Our target is a DNA-3-methyladenine glycosylase II from Spirochaetales, with this sequence: MHEQAIQQLRNADPMLDHVIGKVGTLNYAPEQDGFAFLVQVIIGQMLSAKAADTIYARLVDKVDSSVTPAAVAMLEEDVLRSLGIARRKAQTILALAQEVIQDPKVLDELAFLDDRQCLASLCRYKGIGPWTAKMYLIFVLDRPDVLPLEDGAFLQAFRHLYGDVDIETRASLWKPYRSLAARHLYRFLDLGYCT

Our starting binder is a nanobody, numbered straight along its chain rather than by an antibody scheme: QVQLQESGGGLVQAGGSLRLSCAASGSTKTISSTGWYRQAPGKEREFVAAINRRGSTNYADSVKGRFTISRDNAKNTVYLQMNSLKPEDTAVYYCAVWRPPPLRLSYWGQGTQVTVSS

Predicted starting complex, target first:
Amino acid sequence: MHEQAIQQLRNADPMLDHVIGKVGTLNYAPEQDGFAFLVQVIIGQMLSAKAADTIYARLVDKVDSSVTPAAVAMLEEDVLRSLGIARRKAQTILALAQEVIQDPKVLDELAFLDDRQCLASLCRYKGIGPWTAKMYLIFVLDRPDVLPLEDGAFLQAFRHLYGDVDIETRASLWKPYRSLAARHLYRFLDLGYCT
Amino acid sequence: QVQLQESGGGLVQAGGSLRLSCAASGSTKTISSTGWYRQAPGKEREFVAAINRRGSTNYADSVKGRFTISRDNAKNTVYLQMNSLKPEDTAVYYCAVWRPPPLRLSYWGQGTQVTVSS
């Protein structure tokens, strides 16, 4: 239940109050498949949302809708590349699949770490940087106060709403719910209000 | 890719009921939530109702108690049951689906007209 957090955000920042009024109160659940989510995010690095969706859908079809470490590990790098996945992304995906096979709880154990420890752990994987790690914290781990400065969509919505205002200064008003604020900005962008 | 088809709109007397359907096809397993929005002539699009993949729902204040959103996963279809309809409910009703960031795609249907006569 995010009702109290929503009201706090609305009281703290009149622009965010406006955004929340436009997009409605978000009703979401955390992503339950952390491995599949990471694969999806890795595919989407440096791509448009539409291009990323197309490529991920090909992978979903290739593994018969079950994007698991075992199913992915059975694919060769050239197969992943034939779906449109860049070589370095394919290598990252396969290495991650092997890591989870060897240690099936490795992703689940991140839930017991604080945000800084989670980011550090995820960024140890070659091909996973702060953007990918923050997406996992926000959407899989449901961490409440992650500011996705590395995310182009967040920056686009922020600049539309606030211009050249310093992001960290403005976002300090959103603490301790910066992730929830970011989710509303994503929805605002997705609904077409930033054109 | 996801394609959405709304149906079930039409003309109804005030106090009446309609049930809208939003049938999804394509890559539907990646959908995180589905929602209904509506747009009356000359007004901005407004939120009506949403349902997430766990079945949790939320509604705009203007429709609470009168509208119910539900989902049939076997048919990849989301429904909006609209009861006690009022003339101010007259609008084109759009369904939309979202995926989590980073994809952030929203797919929209073409809309279905609901007209409530007094």

The site is mostly helical, with loops along its edge. The nanobody's CDR3 lies across a hydrophobic patch that includes the target's Phe37, Val41 and Phe139, with the acidic Asp53 and Asp190 nearby. CDR2 meets the target loop around Asn27, while framework residues touch the target's Lys22, Val23 and Leu191.

Every structure and effect we will discuss comes from computational prediction, and none has been measured.

## Round 1: Trp98→His

We begin in CDR3 with Trp98→His, and predicted affinity increases. The tryptophan rests against the target's Arg187 and Leu191, and the smaller, more polar histidine keeps the same neighbors. Elsewhere, the binder's Asn58 gains a hydrogen bond to the target's Thr25, and its Leu105 loses touch with the target's Lys50. A compact ring may fit more easily here, but the contacts offer no clear explanation. This design becomes the running best.

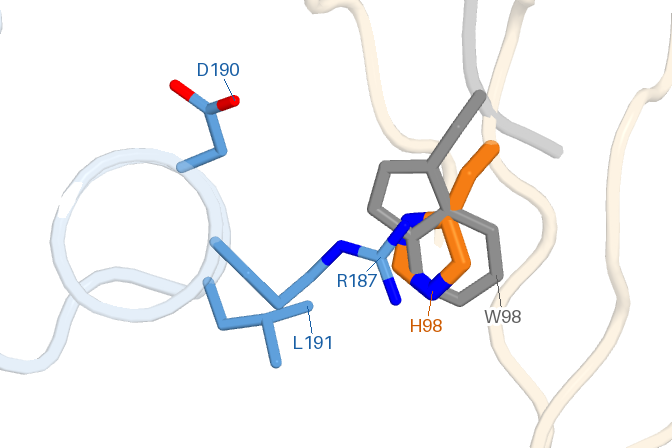
Trp98→His beside Arg187, Asp190 and Leu191, with the old side chain in gray, the new one in orange and the target's residues in blue. Each close-up shows one of several predicted models, with close polar atoms joined by dashes; the discussion ignores those that don't recur across predictions.

## Round 2: Leu103→Tyr

Leu103→Tyr, also in CDR3, is expected to enhance affinity greatly. Leucine sits against the target's Gln40, Ala49, Ala52 and Asp53. Tyrosine gives up Ala49 but keeps the rest, reaches the target's Tyr56, and hydrogen-bonds to the backbone of Gln40. The likely advantage is that it offers both a broad ring for packing and a polar tip for anchoring, which leucine cannot do. We carry Tyr103 forward along with His98.

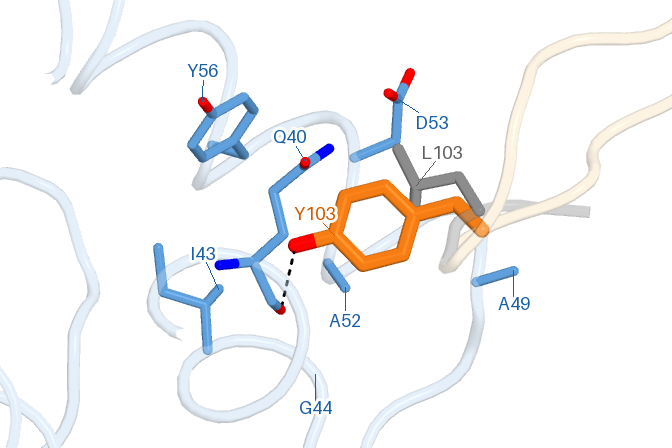
Leu103→Tyr among the target's Gln40, Ala49, Ala52, Asp53 and Tyr56.

## Round 3: Pro100→Glu/Tyr103→Met

The CDR3 pair Pro100→Glu/Tyr103→Met is predicted to be severely damaging. Proline only grazes the target's Glu31, whereas glutamate brings a negative charge close to that acidic side chain. Methionine still lies against the target's Gln40, Ala52 and Asp53, but lacks the backbone hydrogen bond and the contact with Tyr56. Repulsion and a lost anchor are both plausible causes, and we cannot separate them. The running best stands.

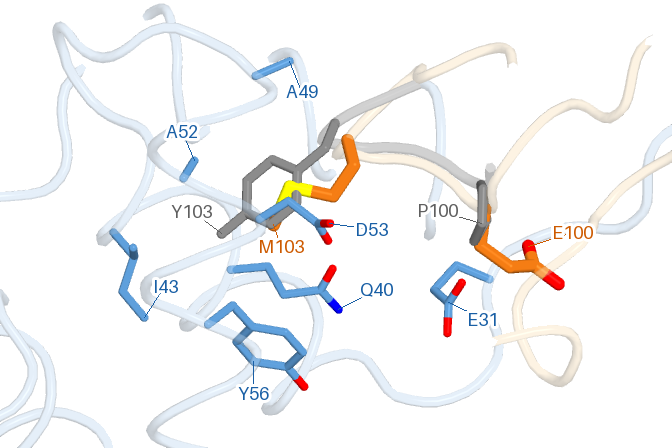
Pro100→Glu/Tyr103→Met, with target residues including Glu31, Gln40, Asp53 and Tyr56.

## Round 4: Ser33→Asp

In CDR1, Ser33→Asp is predicted to be tolerated, with essentially no change in affinity. Serine makes only marginal contact with the target's Arg187, and aspartate forms a salt bridge with it. Why no gain? Charged groups must shed water to pair up, and that cost may cancel the attraction. We keep the serine.

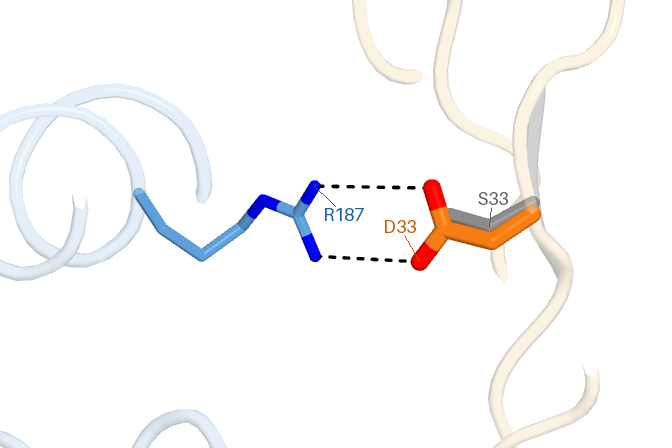
Ser33→Asp next to the target's Arg187.

## Round 5: Pro102→Ala

With Pro102→Ala in CDR3, predicted affinity decreases sharply. Proline nestles against the target's Phe37, Gln40 and Val41, while alanine touches Phe139 instead. Next door, the binder's Tyr103 loses both its packing and its hydrogen bond with Gln40, and a new bond from the binder's Tyr107 to the target's Asp53 does not compensate. Because proline restricts the backbone, it probably positions its neighbor as well as filling this patch. It stays.

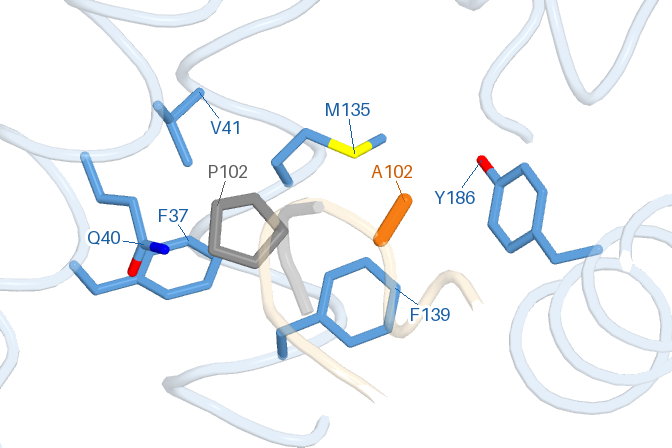
Pro102→Ala among the target's Phe37, Gln40, Val41 and Phe139.

## Round 6: Ser56→Gly/Leu105→Gly

Ser56→Gly/Leu105→Gly, in CDR2 and CDR3 respectively, is predicted to be advantageous. Position 56 gives up its hydrogen bond to the target's Asn27. Position 105 gives up packing against the target's Ala49, Lys50 and Asp53, and now just brushes Asp190.

The gains appear elsewhere: the binder's Pro101 settles against the target's Phe37, and its Ser106 against the target's Leu191. Perhaps removing bulk lets CDR3 seat itself better, though neither swap can be credited alone. Both glycines join the running best.

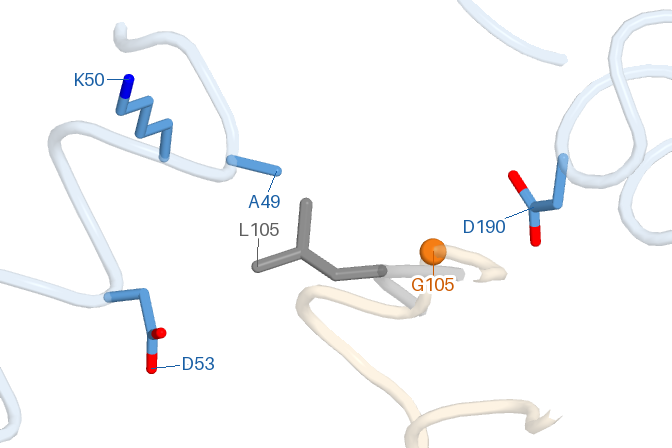
Leu105→Gly with the target's Ala49, Lys50, Asp53 and Asp190.

## Round 7: Arg104→His

Arg104→His, in CDR3, is expected to reduce affinity substantially. Arginine lies along the target's Tyr186 and Asp190 and forms a salt bridge with the latter. Histidine, shorter and mostly uncharged, touches Tyr186 and Ala153 but makes no bridge. Farther off, the binder's Phe47 loses its backbone hydrogen bond to the target's Lys22. The missing charge pair is a likely cause, and we retain arginine.

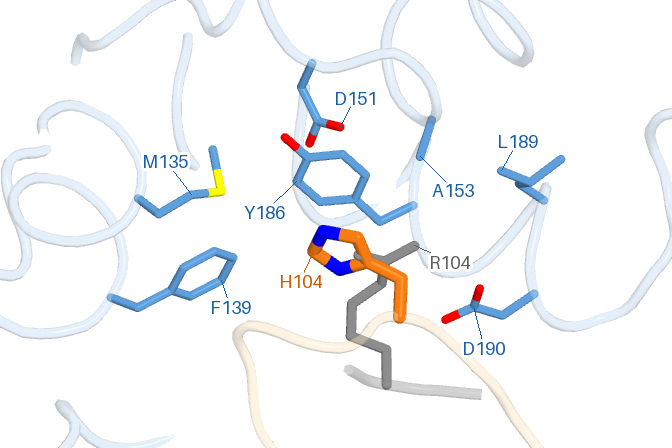
Arg104→His near the target's Ala153, Tyr186 and Asp190.

## Round 8: Arg104→Lys

For Arg104→Lys, predicted affinity decreases. Lysine keeps the positive charge, yet only skims the target's Ala49 and Asp190, with neither the salt bridge nor the packing against Tyr186. The binder's Gly105 gains a backbone hydrogen bond to Asp190, but its Tyr103 loses the one to the target's Gln40. Charge alone appears insufficient, and the reach and flat shape of arginine's guanidinium group probably matter too. The running best is unchanged.

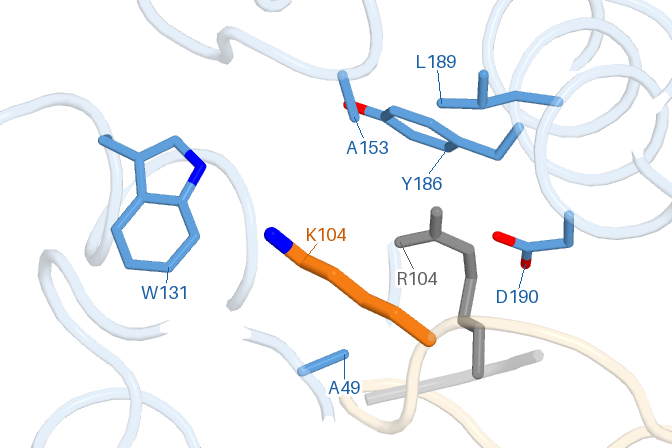
Arg104→Lys near the target's Ala49, Tyr186 and Asp190.

## Round 9: Ser106→Trp

The CDR3 swap Ser106→Trp is predicted to be highly damaging. Serine fits against the target's Asp190 and Leu191. With tryptophan, the prediction settles on no reliable placement, so we have no new contacts to interpret. Crowding is a reasonable guess, but only a guess. Serine remains.

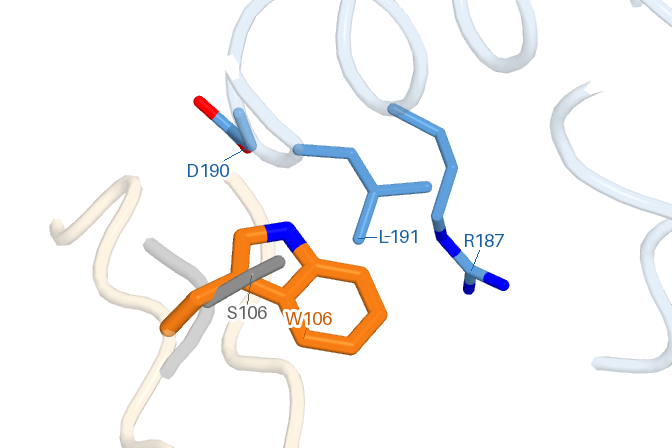
Ser106→Trp with the target's Arg187, Asp190 and Leu191.

## Round 10: Pro101→Gly/Gly105→Lys

Together, Pro101→Gly/Gly105→Lys in CDR3 are expected to reduce affinity steeply. Proline contacts the target's Glu31, Phe37 and Phe139, while glycine keeps just a trace of contact with Phe139. Lysine at 105 hardly engages the target's Ala49 or Asp190. The whole binder shifts, and its Arg45 and Phe47 lose their backbone hydrogen bonds to the target's Lys22. Lost rigidity at one position or added bulk at the other could be responsible. Neither swap is kept.

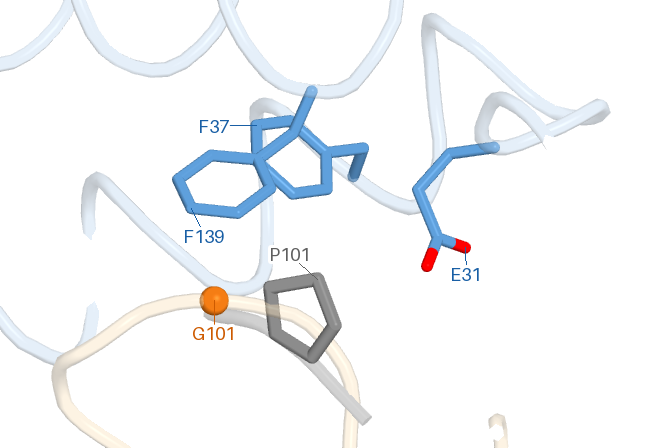
Pro101→Gly beside the target's Glu31, Phe37 and Phe139.

## Round 11: Pro102→Arg

Predicted affinity decreases markedly with Pro102→Arg. Arginine leaves the proline's seat on the target's Phe37, Gln40 and Val41, reaching instead to Tyr186 and forming a salt bridge with Asp151. As with alanine, the binder's Tyr103 loses its hydrogen bond to Gln40. That shared loss supports the idea that proline holds this part of CDR3 in place, so we keep it.

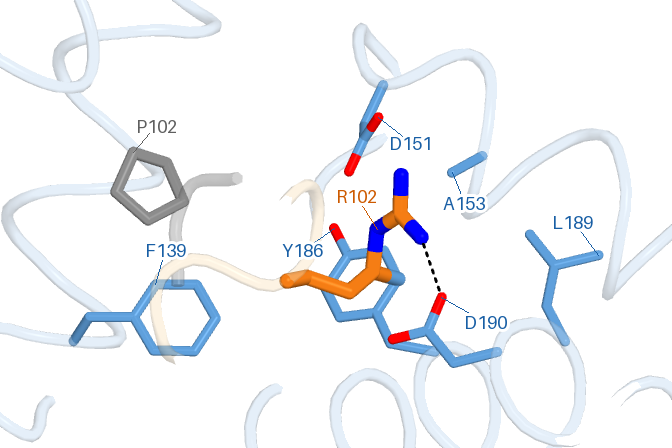
Pro102→Arg, with the old binder overlaid on the new pose, near the target's Phe139, Asp151 and Tyr186.

## Round 12: Ser33→Trp

Back in CDR1, Ser33→Trp is predicted to be strongly damaging. Tryptophan leans on the target's Arg187, which serine scarcely reaches, and the binder's Arg54 gains contact with the target's Gln32. However, the framework's backbone hydrogen bonds to the target's Lys22 disappear, as does the contact between the binder's Pro101 and the target's Glu31. Since the small aspartate is tolerated here, bulk seems the likely problem. The running best keeps its serine.

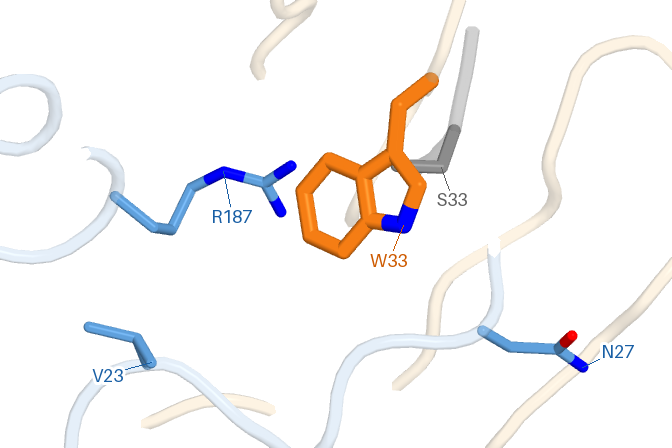
Ser33→Trp with the target's Val23, Asn27 and Arg187.

## Round 13: Arg104→Phe

Arg104→Phe is expected to reduce affinity. The ring lies against the target's Phe139 and Tyr186 but cannot form arginine's salt bridge to Asp190. The binder's Gly105 and Ser106 pick up hydrogen bonds to that aspartate, while its Ser106 loses packing with the target's Leu191 and its Trp108 loses a hydrogen bond there. Histidine, lysine and phenylalanine all lack the bridge, which suggests that it matters. Arginine stays.

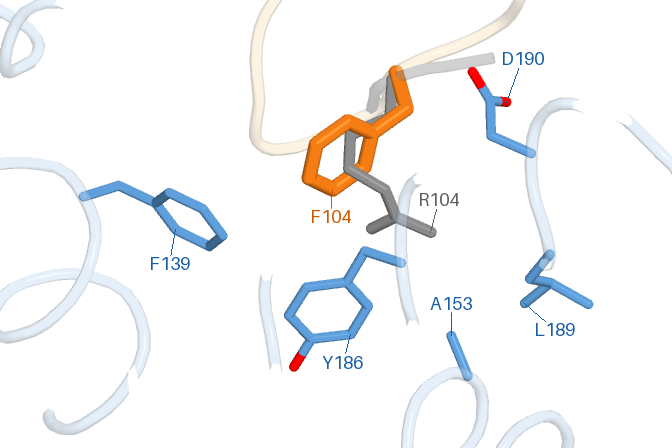
Arg104→Phe among the target's Phe139, Tyr186 and Asp190.

## Round 14: Gly56→His/Pro101→Phe

With Gly56→His/Pro101→Phe, in CDR2 and CDR3, predicted affinity decreases. Histidine rests on the target's Asn27, which glycine only grazes. Phenylalanine keeps proline's contacts with the target's Phe37 and Phe139 and trades Glu31 for Met135. These look like sensible matches, yet the binder's Asn52 loses a hydrogen bond to Asn27, and the framework's backbone bonds to the target's Lys22 go too. Either larger side chain might be disturbing the fit, and we adopt neither.

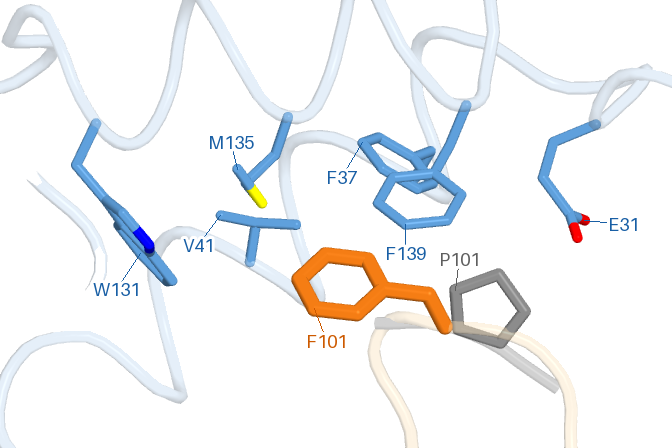
Pro101→Phe among the target's Glu31, Phe37, Met135 and Phe139.

## Round 15: Tyr103→Asn

Tyr103→Asn is expected to reduce affinity dramatically. Tyrosine spans the target's Gln40, Ala52, Asp53 and Tyr56. Asparagine instead touches Ala49 and hydrogen-bonds to its backbone and to Asp53, with the binder in a different pose. Leucine offers packing without the hydrogen bond, and asparagine offers hydrogen bonds with little packing, so this site appears to favor tyrosine's combination. We hold on to Tyr103.

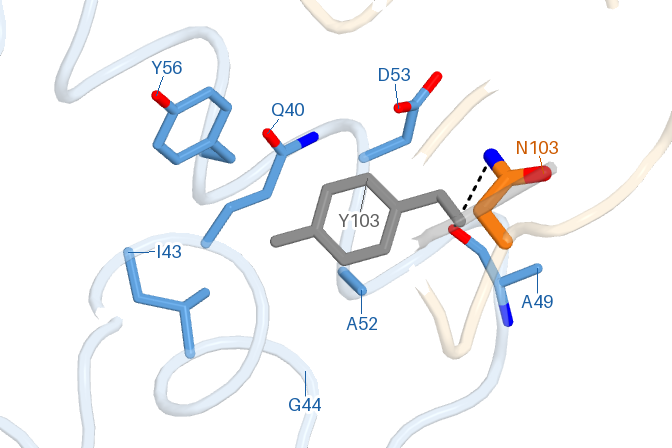
Tyr103→Asn with the target's Gln40, Ala49, Ala52, Asp53 and Tyr56.

## Round 16: Pro101→Ala/Arg104→Lys

The CDR3 pair Pro101→Ala/Arg104→Lys is predicted to be very damaging. Alanine makes no consistent contact, giving up the target's Glu31, Phe37 and Phe139, and lysine again fails to bridge to the target's Asp190. The binder shifts and loses its backbone bonds to the target's Lys22. Lysine alone costs less in round 8, so removing the proline probably adds to the harm. The running best stands.

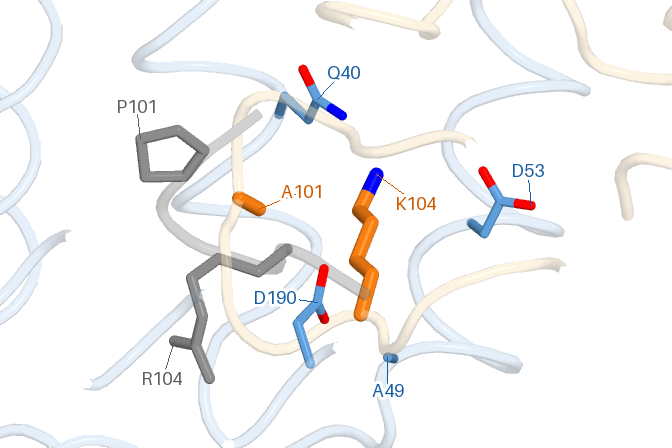
Pro101→Ala/Arg104→Lys, with the old binder overlaid on the new pose, near the target's Gln40, Ala49, Asp53 and Asp190.

## The overall best

The best design comes from round 6 and carries Ser56→Gly/Trp98→His/Leu103→Tyr/Leu105→Gly. Its predicted affinity is far higher than the starting nanobody's, and its interface is modelled with confidence.

Here is its sequence: QVQLQESGGGLVQAGGSLRLSCAASGSTKTISSTGWYRQAPGKEREFVAAINRRGGTNYADSVKGRFTISRDNAKNTVYLQMNSLKPEDTAVYYCAVHRPPPYRGSYWGQGTQVTVSS

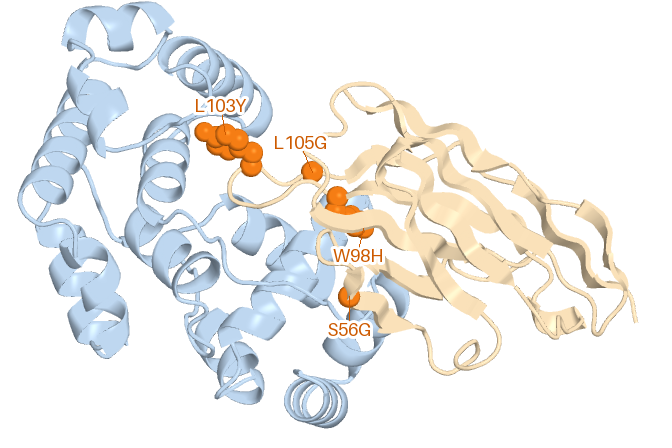
The final complex, with the target in pale blue, the binder in pale orange and the side chains that differ from the start as orange spheres.

So what does this target want? The predictions favor an interface centered on the binder's residues 101 to 104. They favor compact, rigid prolines at 101 and 102 against the target's hydrophobic patch, with firmer evidence for 102, since 101 is never changed alone. At 103 they favor tyrosine, whose ring reaches the target's Tyr56 and which hydrogen-bonds to the Gln40 backbone. At 104 they favor arginine, lying along the target's Tyr186 and paired with Asp190.

Around that core, they favor modest side chains: histidine at 98, serine at 106, serine or aspartate at 33, and glycines at 56 and 105, which are supported as a pair. The framework's backbone bonds to the target's Lys22 also seem worth preserving, because many of the poorer designs lose them.

The predictions argue against tryptophan at 33 or 106, against lysine as a stand-in for Arg104 and, more tentatively, against an acid at 100 near the target's Glu31. Above all, they disfavor gaining a new contact at the expense of the way CDR3 and the framework already sit on the target.